Designing a minibinder against a plant SUMO

The surface this binder covers is the edge of a beta sheet and the helix lying beside it, on the small ubiquitin-related modifier (SUMO) of flowering plants. Hydrophobic side chains line the groove between strand and helix, with polar and positively charged ones around the rim.

The target sequence is: MSATQEEDKKPGEQGGAHINLKVKGQDGNEVFFRIKRSTQLKKLMNAYCDRQSVDFNSIAFLFDGRRLRAEQTPDELDMEDGDEIDAMLHQTGGGGANGLNLLCI

The 68-residue starting binder is: SMYYDVKDHLFSLIEQGLVTSEINKRMAKEVYILIKLYEKYDDEKILNKAKNLVTELGRNVGVIYIFN

This is the structural model for those sequences.
Amino acid sequence: MSATQEEDKKPGEQGGAHINLKVKGQDGNEVFFRIKRSTQLKKLMNAYCDRQSVDFNSIAFLFDGRRLRAEQTPDELDMEDGDEIDAMLHQTGGGGANGLNLLCI
Amino acid sequence: SMYYDVKDHLFSLIEQGLVTSEINKRMAKEVYILIKLYEKYDDEKILNKAKNLVTELGRNVGVIYIFN
């Protein structure tokens, strides 16, 4: 979802800063979240995995090409209303147990 | 306060024409009523009903509301 004609770049003007985030899967599926900027993204990640019926450890979440960590918050990452997070299924368990899934990306 | 943000967001979607189902519009109004009743009576059962309704309505409008 892109803002029509204008970016929503004025976070915090309303106090209580809730924002809308879109999580886009590799299949093009989109899930929209409304979350407070101070809430750890762990809750969003858990909710996404529950909705998609996938294991939490099987998904990498990326923002601006950087991997997100569960303890981070939208505030810490300077996320704004309407921002996108990419959800990527990675082969944590594929390749027969301990596959070298720590490839630098 | 989180429930007021949810109510304001839902009503904004209705005003924008993004929620057109009469059932979903009625549910949004019910959320507002439950929030007002919770403020008046401080009854946990009222709050729980509001939480459940917000979750169901969020599913219907395609938004997951993350509570703090």

Nothing here comes from a binding measurement; every structure and outcome is predicted.

The binder has three helices and a short strand near its C-terminus. Its starting version cannot be placed reliably on the target, and until a design can be, contacts are unknown and explanations are inferences from general chemistry. Each design is made from the best design so far and compared with it. Swaps always refer to binder residues.

We begin with Val63Asp, in the binder's strand, where the valine has no established partner. Swap in Val63Asp and the binder ends up with weaker predicted binding, so valine stays. The aspartate has no reliable contacts either. It is a poor strand former, which may be part of the cost.

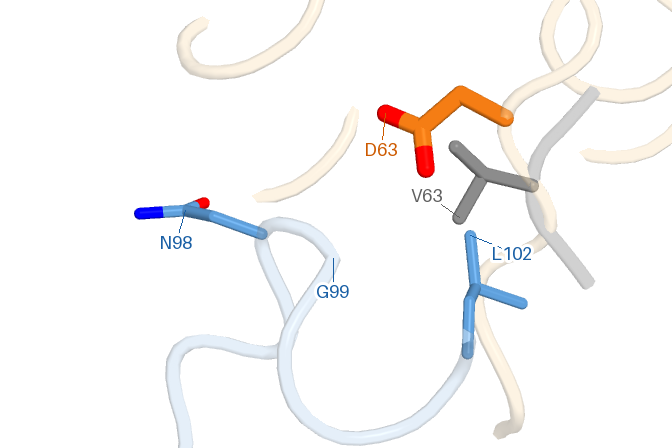
Val63Asp with the old binder laid onto the new pose, showing the old side chain in gray, the new one in orange and target Asn98, Gly99 and Leu102 in blue. Throughout, dashed lines are the polar contacts of just the one model drawn; a bond that most other predictions lack is treated as absent in the text.

Val19Ile adds one carbon to a loop residue with no known target contact. The swap renders the binder about as sticky as before in the prediction, and it is not kept. The placement remains uncertain, and these similar side chains may simply do the same job.

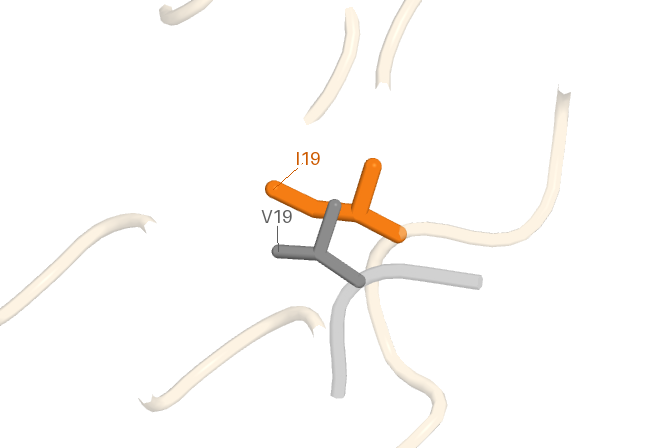
Val19Ile, with no target residue near enough to draw.

Gly62Phe puts an aromatic ring in the loop just before the strand, where there was no side chain. Relative to the best design so far, it is predicted to be detrimental to binding and is dropped. No dependable pose emerges. Glycine may allow a backbone turn or a close approach that phenylalanine hinders.

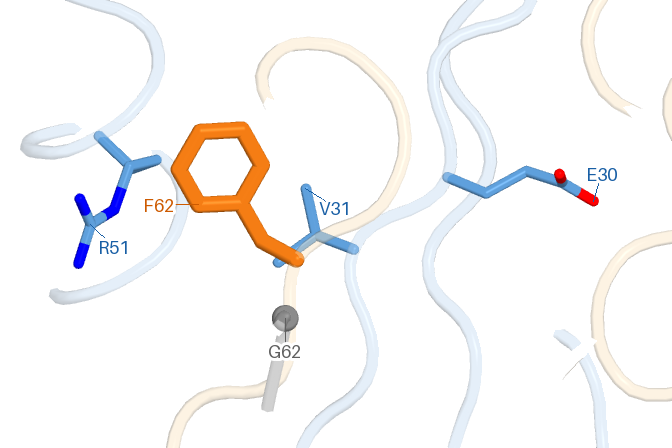
Gly62Phe alongside target Glu30, Val31 and Arg51.

Tyr65Leu and Phe67Tyr come together, removing a ring from the strand and adding a hydroxyl in the following loop. Neither original residue has known partners. For this pair, predicted binding deteriorates, and both are discarded. There are no trustworthy contacts to explain the loss, and either swap could be responsible.

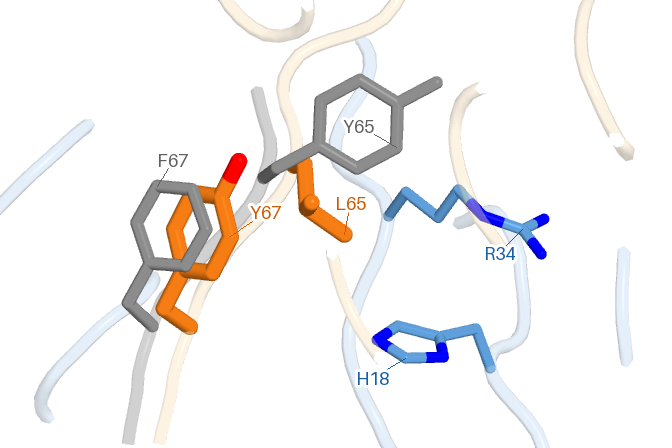
Tyr65Leu and Phe67Tyr with target His18 and Arg34, the old binder overlaid on the new pose.

Asp5Gln removes a charge from the first helix, while Val63Asp adds one to the strand. With both in place, the binder is predicted to underperform the best design so far, and neither is kept. The pose is still unresolved. Val63Asp is unfavorable alone, and glutamine at position 5 evidently does not rescue it.

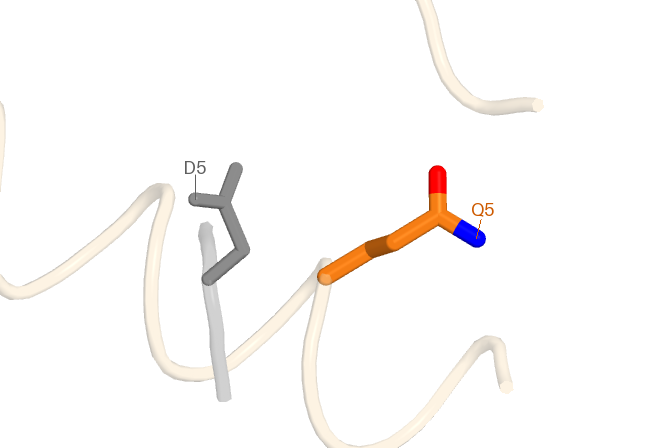
Asp5Gln, the old binder overlaid on the new pose, with no target residue close enough to show.

Gly62Met and Tyr65Gln put a flexible hydrophobic chain before the strand and a polar amide within it. With these in place, modelled binding is weaker than for the best design so far, so both are dropped. The loss echoes Gly62Phe, but removing the tyrosine ring could matter just as much.

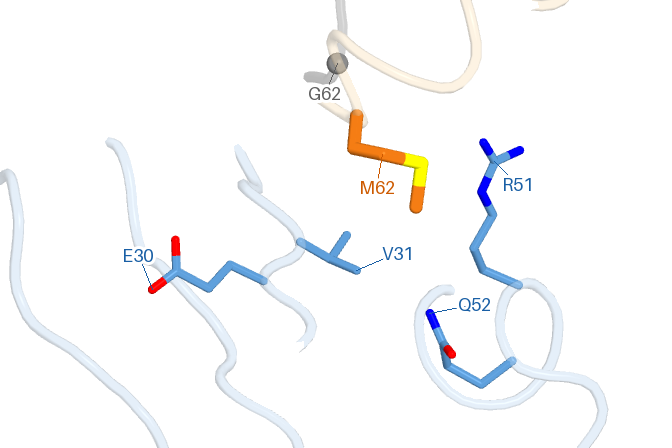
Gly62Met alongside target Glu30, Val31, Arg51 and Gln52.

Ile64Val trims one carbon from a strand residue whose contacts are undetermined. Make this swap and the binder is expected to bind much like the best design so far, so isoleucine stays. Valine retains the branching next to the backbone that suits a strand, which may explain the tolerance.

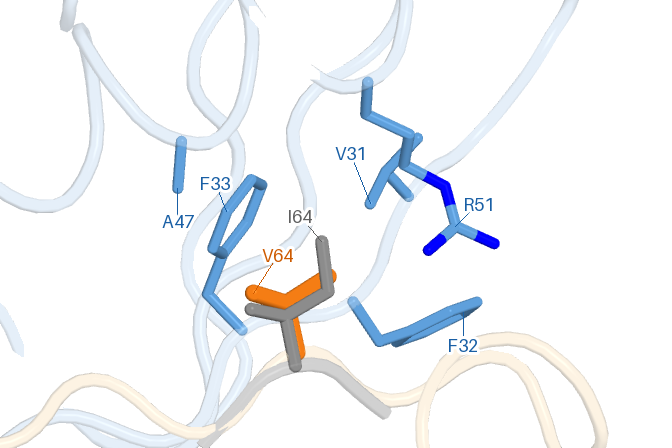
Ile64Val with target Val31, Phe32, Phe33, Ala47 and Arg51.

Met2Leu changes the start of the first helix, and Gly62Tyr places a ring ahead of the strand. Together they render the binder less sticky toward the target in the model, and neither carries forward. No firm pose explains this. Bulk at position 62 is a plausible cause, though Met2Leu is not tested separately.

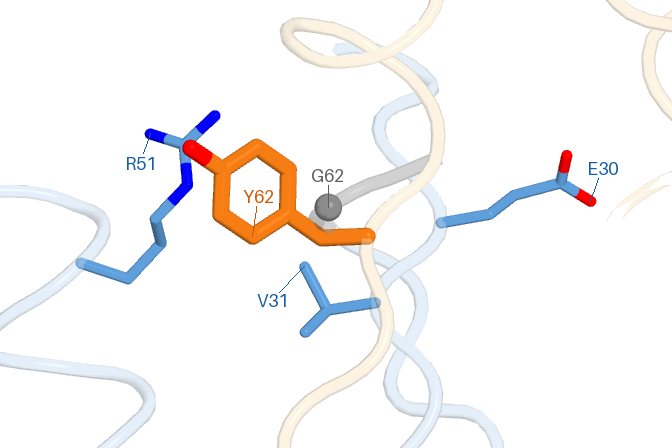
Gly62Tyr with target Glu30, Val31 and Arg51, the old binder overlaid on the new pose.

His9Tyr enlarges a ring on the first helix, and Phe67Gln makes the C-terminal loop more polar. The pair is predicted to be detrimental to binding and is set aside. Losing the phenylalanine's hydrophobic surface might matter, but contacts are unknown before and after, and the two effects cannot be separated.

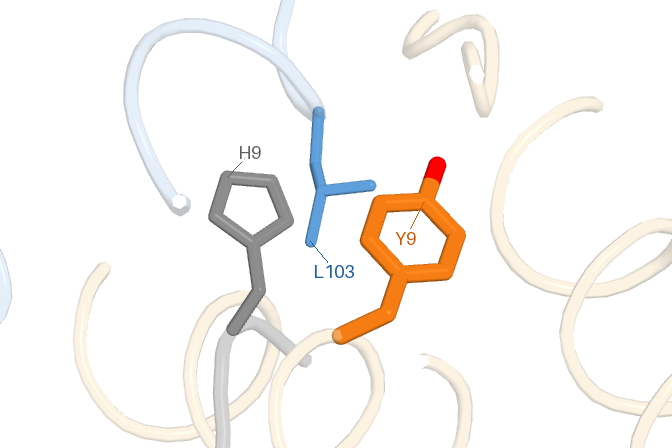
His9Tyr with target Leu103, the old binder overlaid on the new pose.

Gly62Val gives the loop glycine's position a compact, branched side chain. Relative to the best design so far, computed binding deteriorates, and glycine stays. The pose remains uncertain, but since valine and phenylalanine each hurt alone, the problem may be the loss of glycine itself.

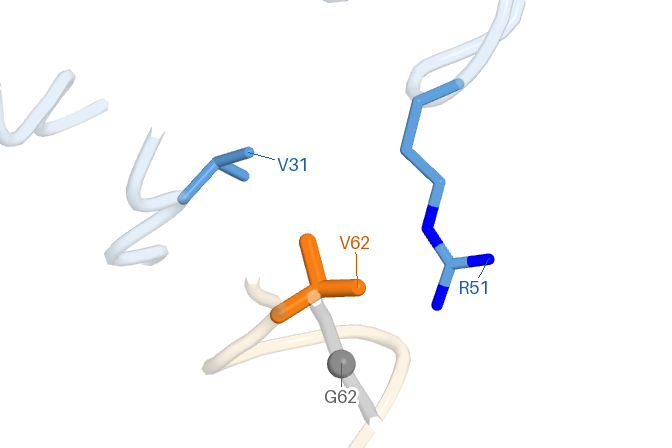
Gly62Val alongside target Val31 and Arg51.

Gly62Leu and Asn68Thr alter the loops on either side of the strand. With them in place, the binder underperforms the best design so far in the prediction, and both are dropped. This fits a preference for glycine at position 62 and says little about threonine at the terminus.

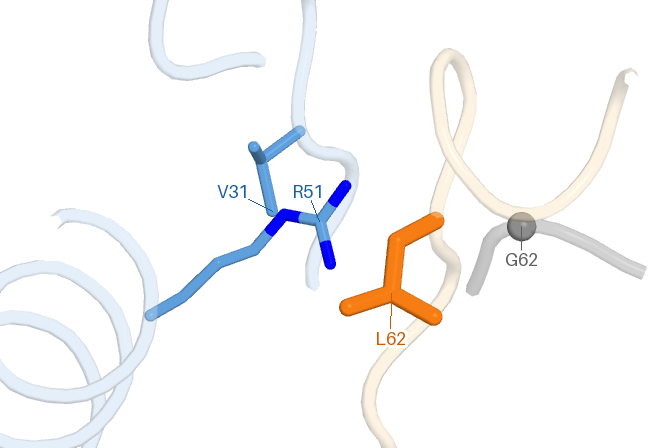
Gly62Leu alongside target Val31 and Arg51.

Ile64Leu moves a side-chain branch and Tyr65Phe removes a hydroxyl, at neighboring strand positions with no assigned contacts. With this pair in place, predicted binding is weaker, so neither is kept. Shape or hydrogen bonding could be involved, but there is no reliable complex to settle it.

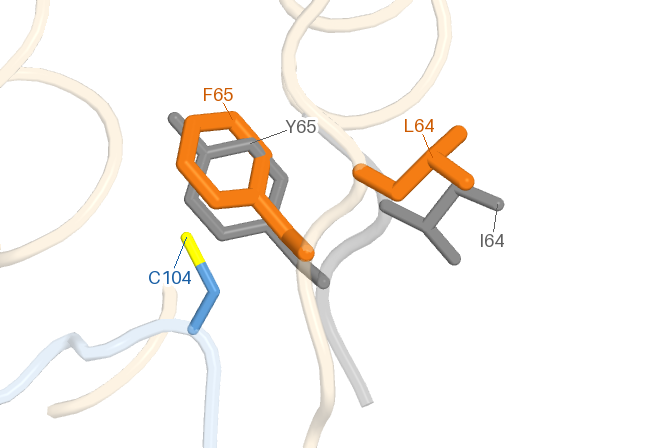
Ile64Leu and Tyr65Phe with target Cys104, the old binder overlaid on the new pose.

Ile64Leu now comes alone, leaving Tyr65 intact. Swap it in and the design ends up a weaker predicted binder, so isoleucine is retained. Contacts are again unresolved. Valine is tolerated here while leucine is not, which suggests that branching at the beta carbon matters more than hydrophobic bulk.

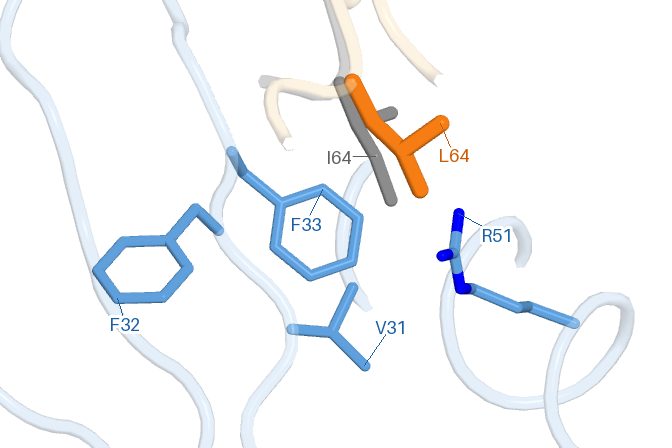
Ile64Leu with target Val31, Phe32, Phe33 and Arg51, the old binder overlaid on the new pose.

Asp5Trp replaces a small acid of unknown role in the first helix with a large aromatic group. It is predicted to render the binder less sticky and is discarded. No contacts account for this, though an acid near a helix's N-terminus often stabilizes it, and tryptophan would forfeit that benefit.

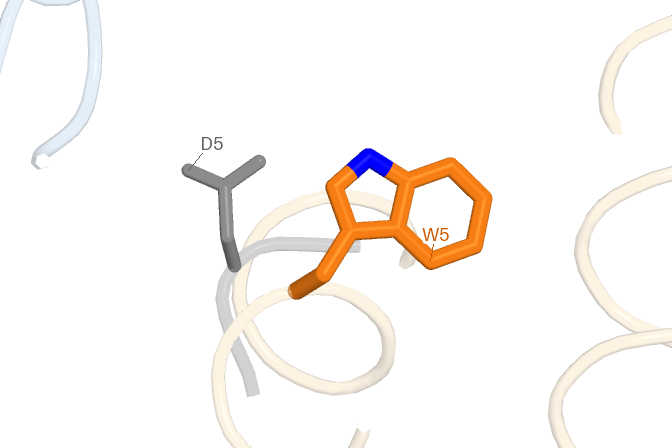
Asp5Trp, the old binder overlaid on the new pose, with no target residue within drawing range.

Val63Ile and Ile66Asp enlarge one hydrophobic strand residue and turn another into an acid. The combination is computed to be detrimental to binding, so the starting sequence remains the best design so far. The pose is unsettled. A charge in this hydrophobic stretch is the more obvious suspect, but neither swap is isolated.

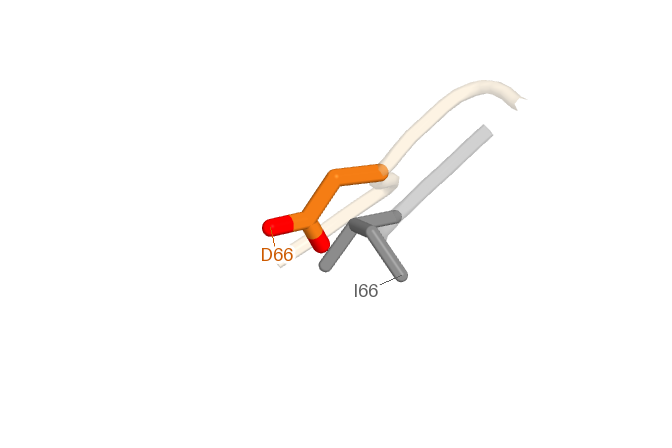
Ile66Asp, the old binder overlaid on the new pose, with no target residue near enough to draw.

Gln16Tyr puts an aromatic ring on the first helix, and Ile23Lys puts a positive charge on the second. Neither original residue has an established target contact. For this pair, predicted binding improves greatly, and the design becomes the best so far, with both swaps carried forward.

The binder now takes a well-defined pose. Its Tyr16 hydrogen bonds to target Asp81, while its Lys23 makes no consistent contact with the target. The tyrosine may help anchor the helix, and the lysine may act indirectly, perhaps by removing a competing hydrophobic patch. Because they arrive together, neither can take the credit alone.

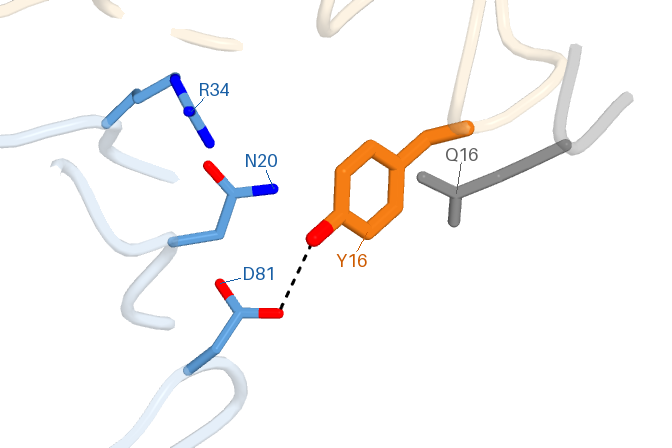
Gln16Tyr with target Asn20, Arg34 and Asp81, the old binder overlaid on the new pose.

Val63Tyr changes a strand residue that, in this pose, only grazes target Phe32 and Arg34. With Val63Tyr in place, the binder is predicted to outperform the best design so far by a wide margin, and the swap is kept.

The new tyrosine lies against target Asn20, Phe32 and Arg34 and hydrogen bonds to Asn20. It probably suits this mixed surface because its ring covers an area valine can hardly reach, while its hydroxyl finds a polar partner.

Other contacts shift too. Binder Tyr16 trades its hydrogen bond with target Asp81 for one with target Asn20, and binder Asp8 moves its packing from target His18 to target Arg34. Binder Ser12 loses contact with that arginine, and binder Arg59 gains a backbone hydrogen bond to target Arg51. Some of the benefit may come from this resettling.

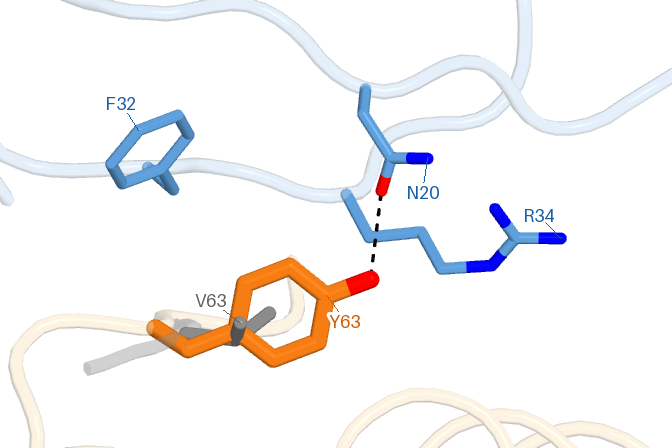
Val63Tyr with target Asn20, Phe32 and Arg34.

Ile66Met changes a strand residue that nestles among target Phe33, Ile35, Lys43 and Leu44 and pairs backbone to backbone with target Arg34. With Ile66Met in place, predicted binding is weaker than for the best design so far, so isoleucine stays.

Methionine keeps all those contacts and also reaches target Ala47, so the contacts alone do not explain the loss. Its flexible chain may cost more to hold still, and it lacks the beta branching that supports a strand. Touching more of the target need not mean fitting it better.

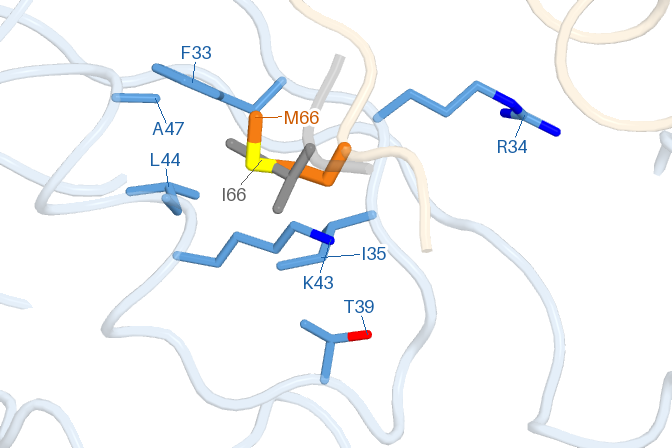
Ile66Met with target Phe33, Arg34, Ile35, Thr39, Lys43, Leu44 and Ala47.

The best design overall carries Gln16Tyr, Ile23Lys and Val63Tyr. It has a confidently modelled interface and is predicted to bind far better than the starting binder.

Its sequence is: SMYYDVKDHLFSLIEYGLVTSEKNKRMAKEVYILIKLYEKYDDEKILNKAKNLVTELGRNVGYIYIFN

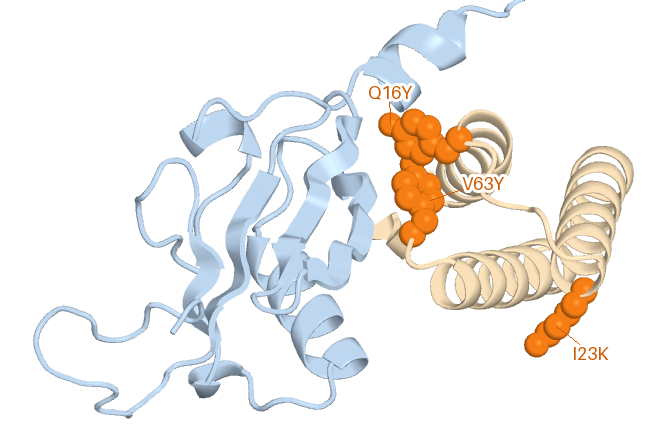
The whole final complex, with the target in pale blue, the binder in pale orange and the side chains from Gln16Tyr, Ile23Lys and Val63Tyr as orange spheres.

What the predictions favor for this target is a binder strand that extends its sheet. Binder Gly62, Ile64 and Ile66 make the backbone hydrogen bonds to target Phe32 and Arg34. On the groove side, Ile64 rests on target Phe33 and Ile66 sits between the target's strand and helix. Beta-branched hydrophobic residues appear to suit both positions.

The strand's other face favors aromatic rings that can also hydrogen bond. Binder Tyr63, the clearest single gain, bonds to target Asn20, binder Tyr65 bonds to target His18, and both lean on target Arg34. The case for Tyr65 is less direct, since it is only changed in pairs.

Polar contacts surround this core. Binder Asp8 forms a salt bridge with target Arg34, and binder Tyr16 and Asn68 hydrogen bond to target Asn20 and Thr39, respectively. Binder Arg59 and Phe67 add backbone hydrogen bonds to target Arg51 and Lys43.

The predictions therefore favor keeping Tyr16 and Lys23 together, along with glycine at 62, tyrosine at 63 and 65, isoleucine or perhaps valine at 64, and isoleucine at 66. They argue against methionine at 66 and, on evidence from designs without a settled pose, against tryptophan at 5, hydrophobic bulk at 62, aspartate at 63 and leucine at 64.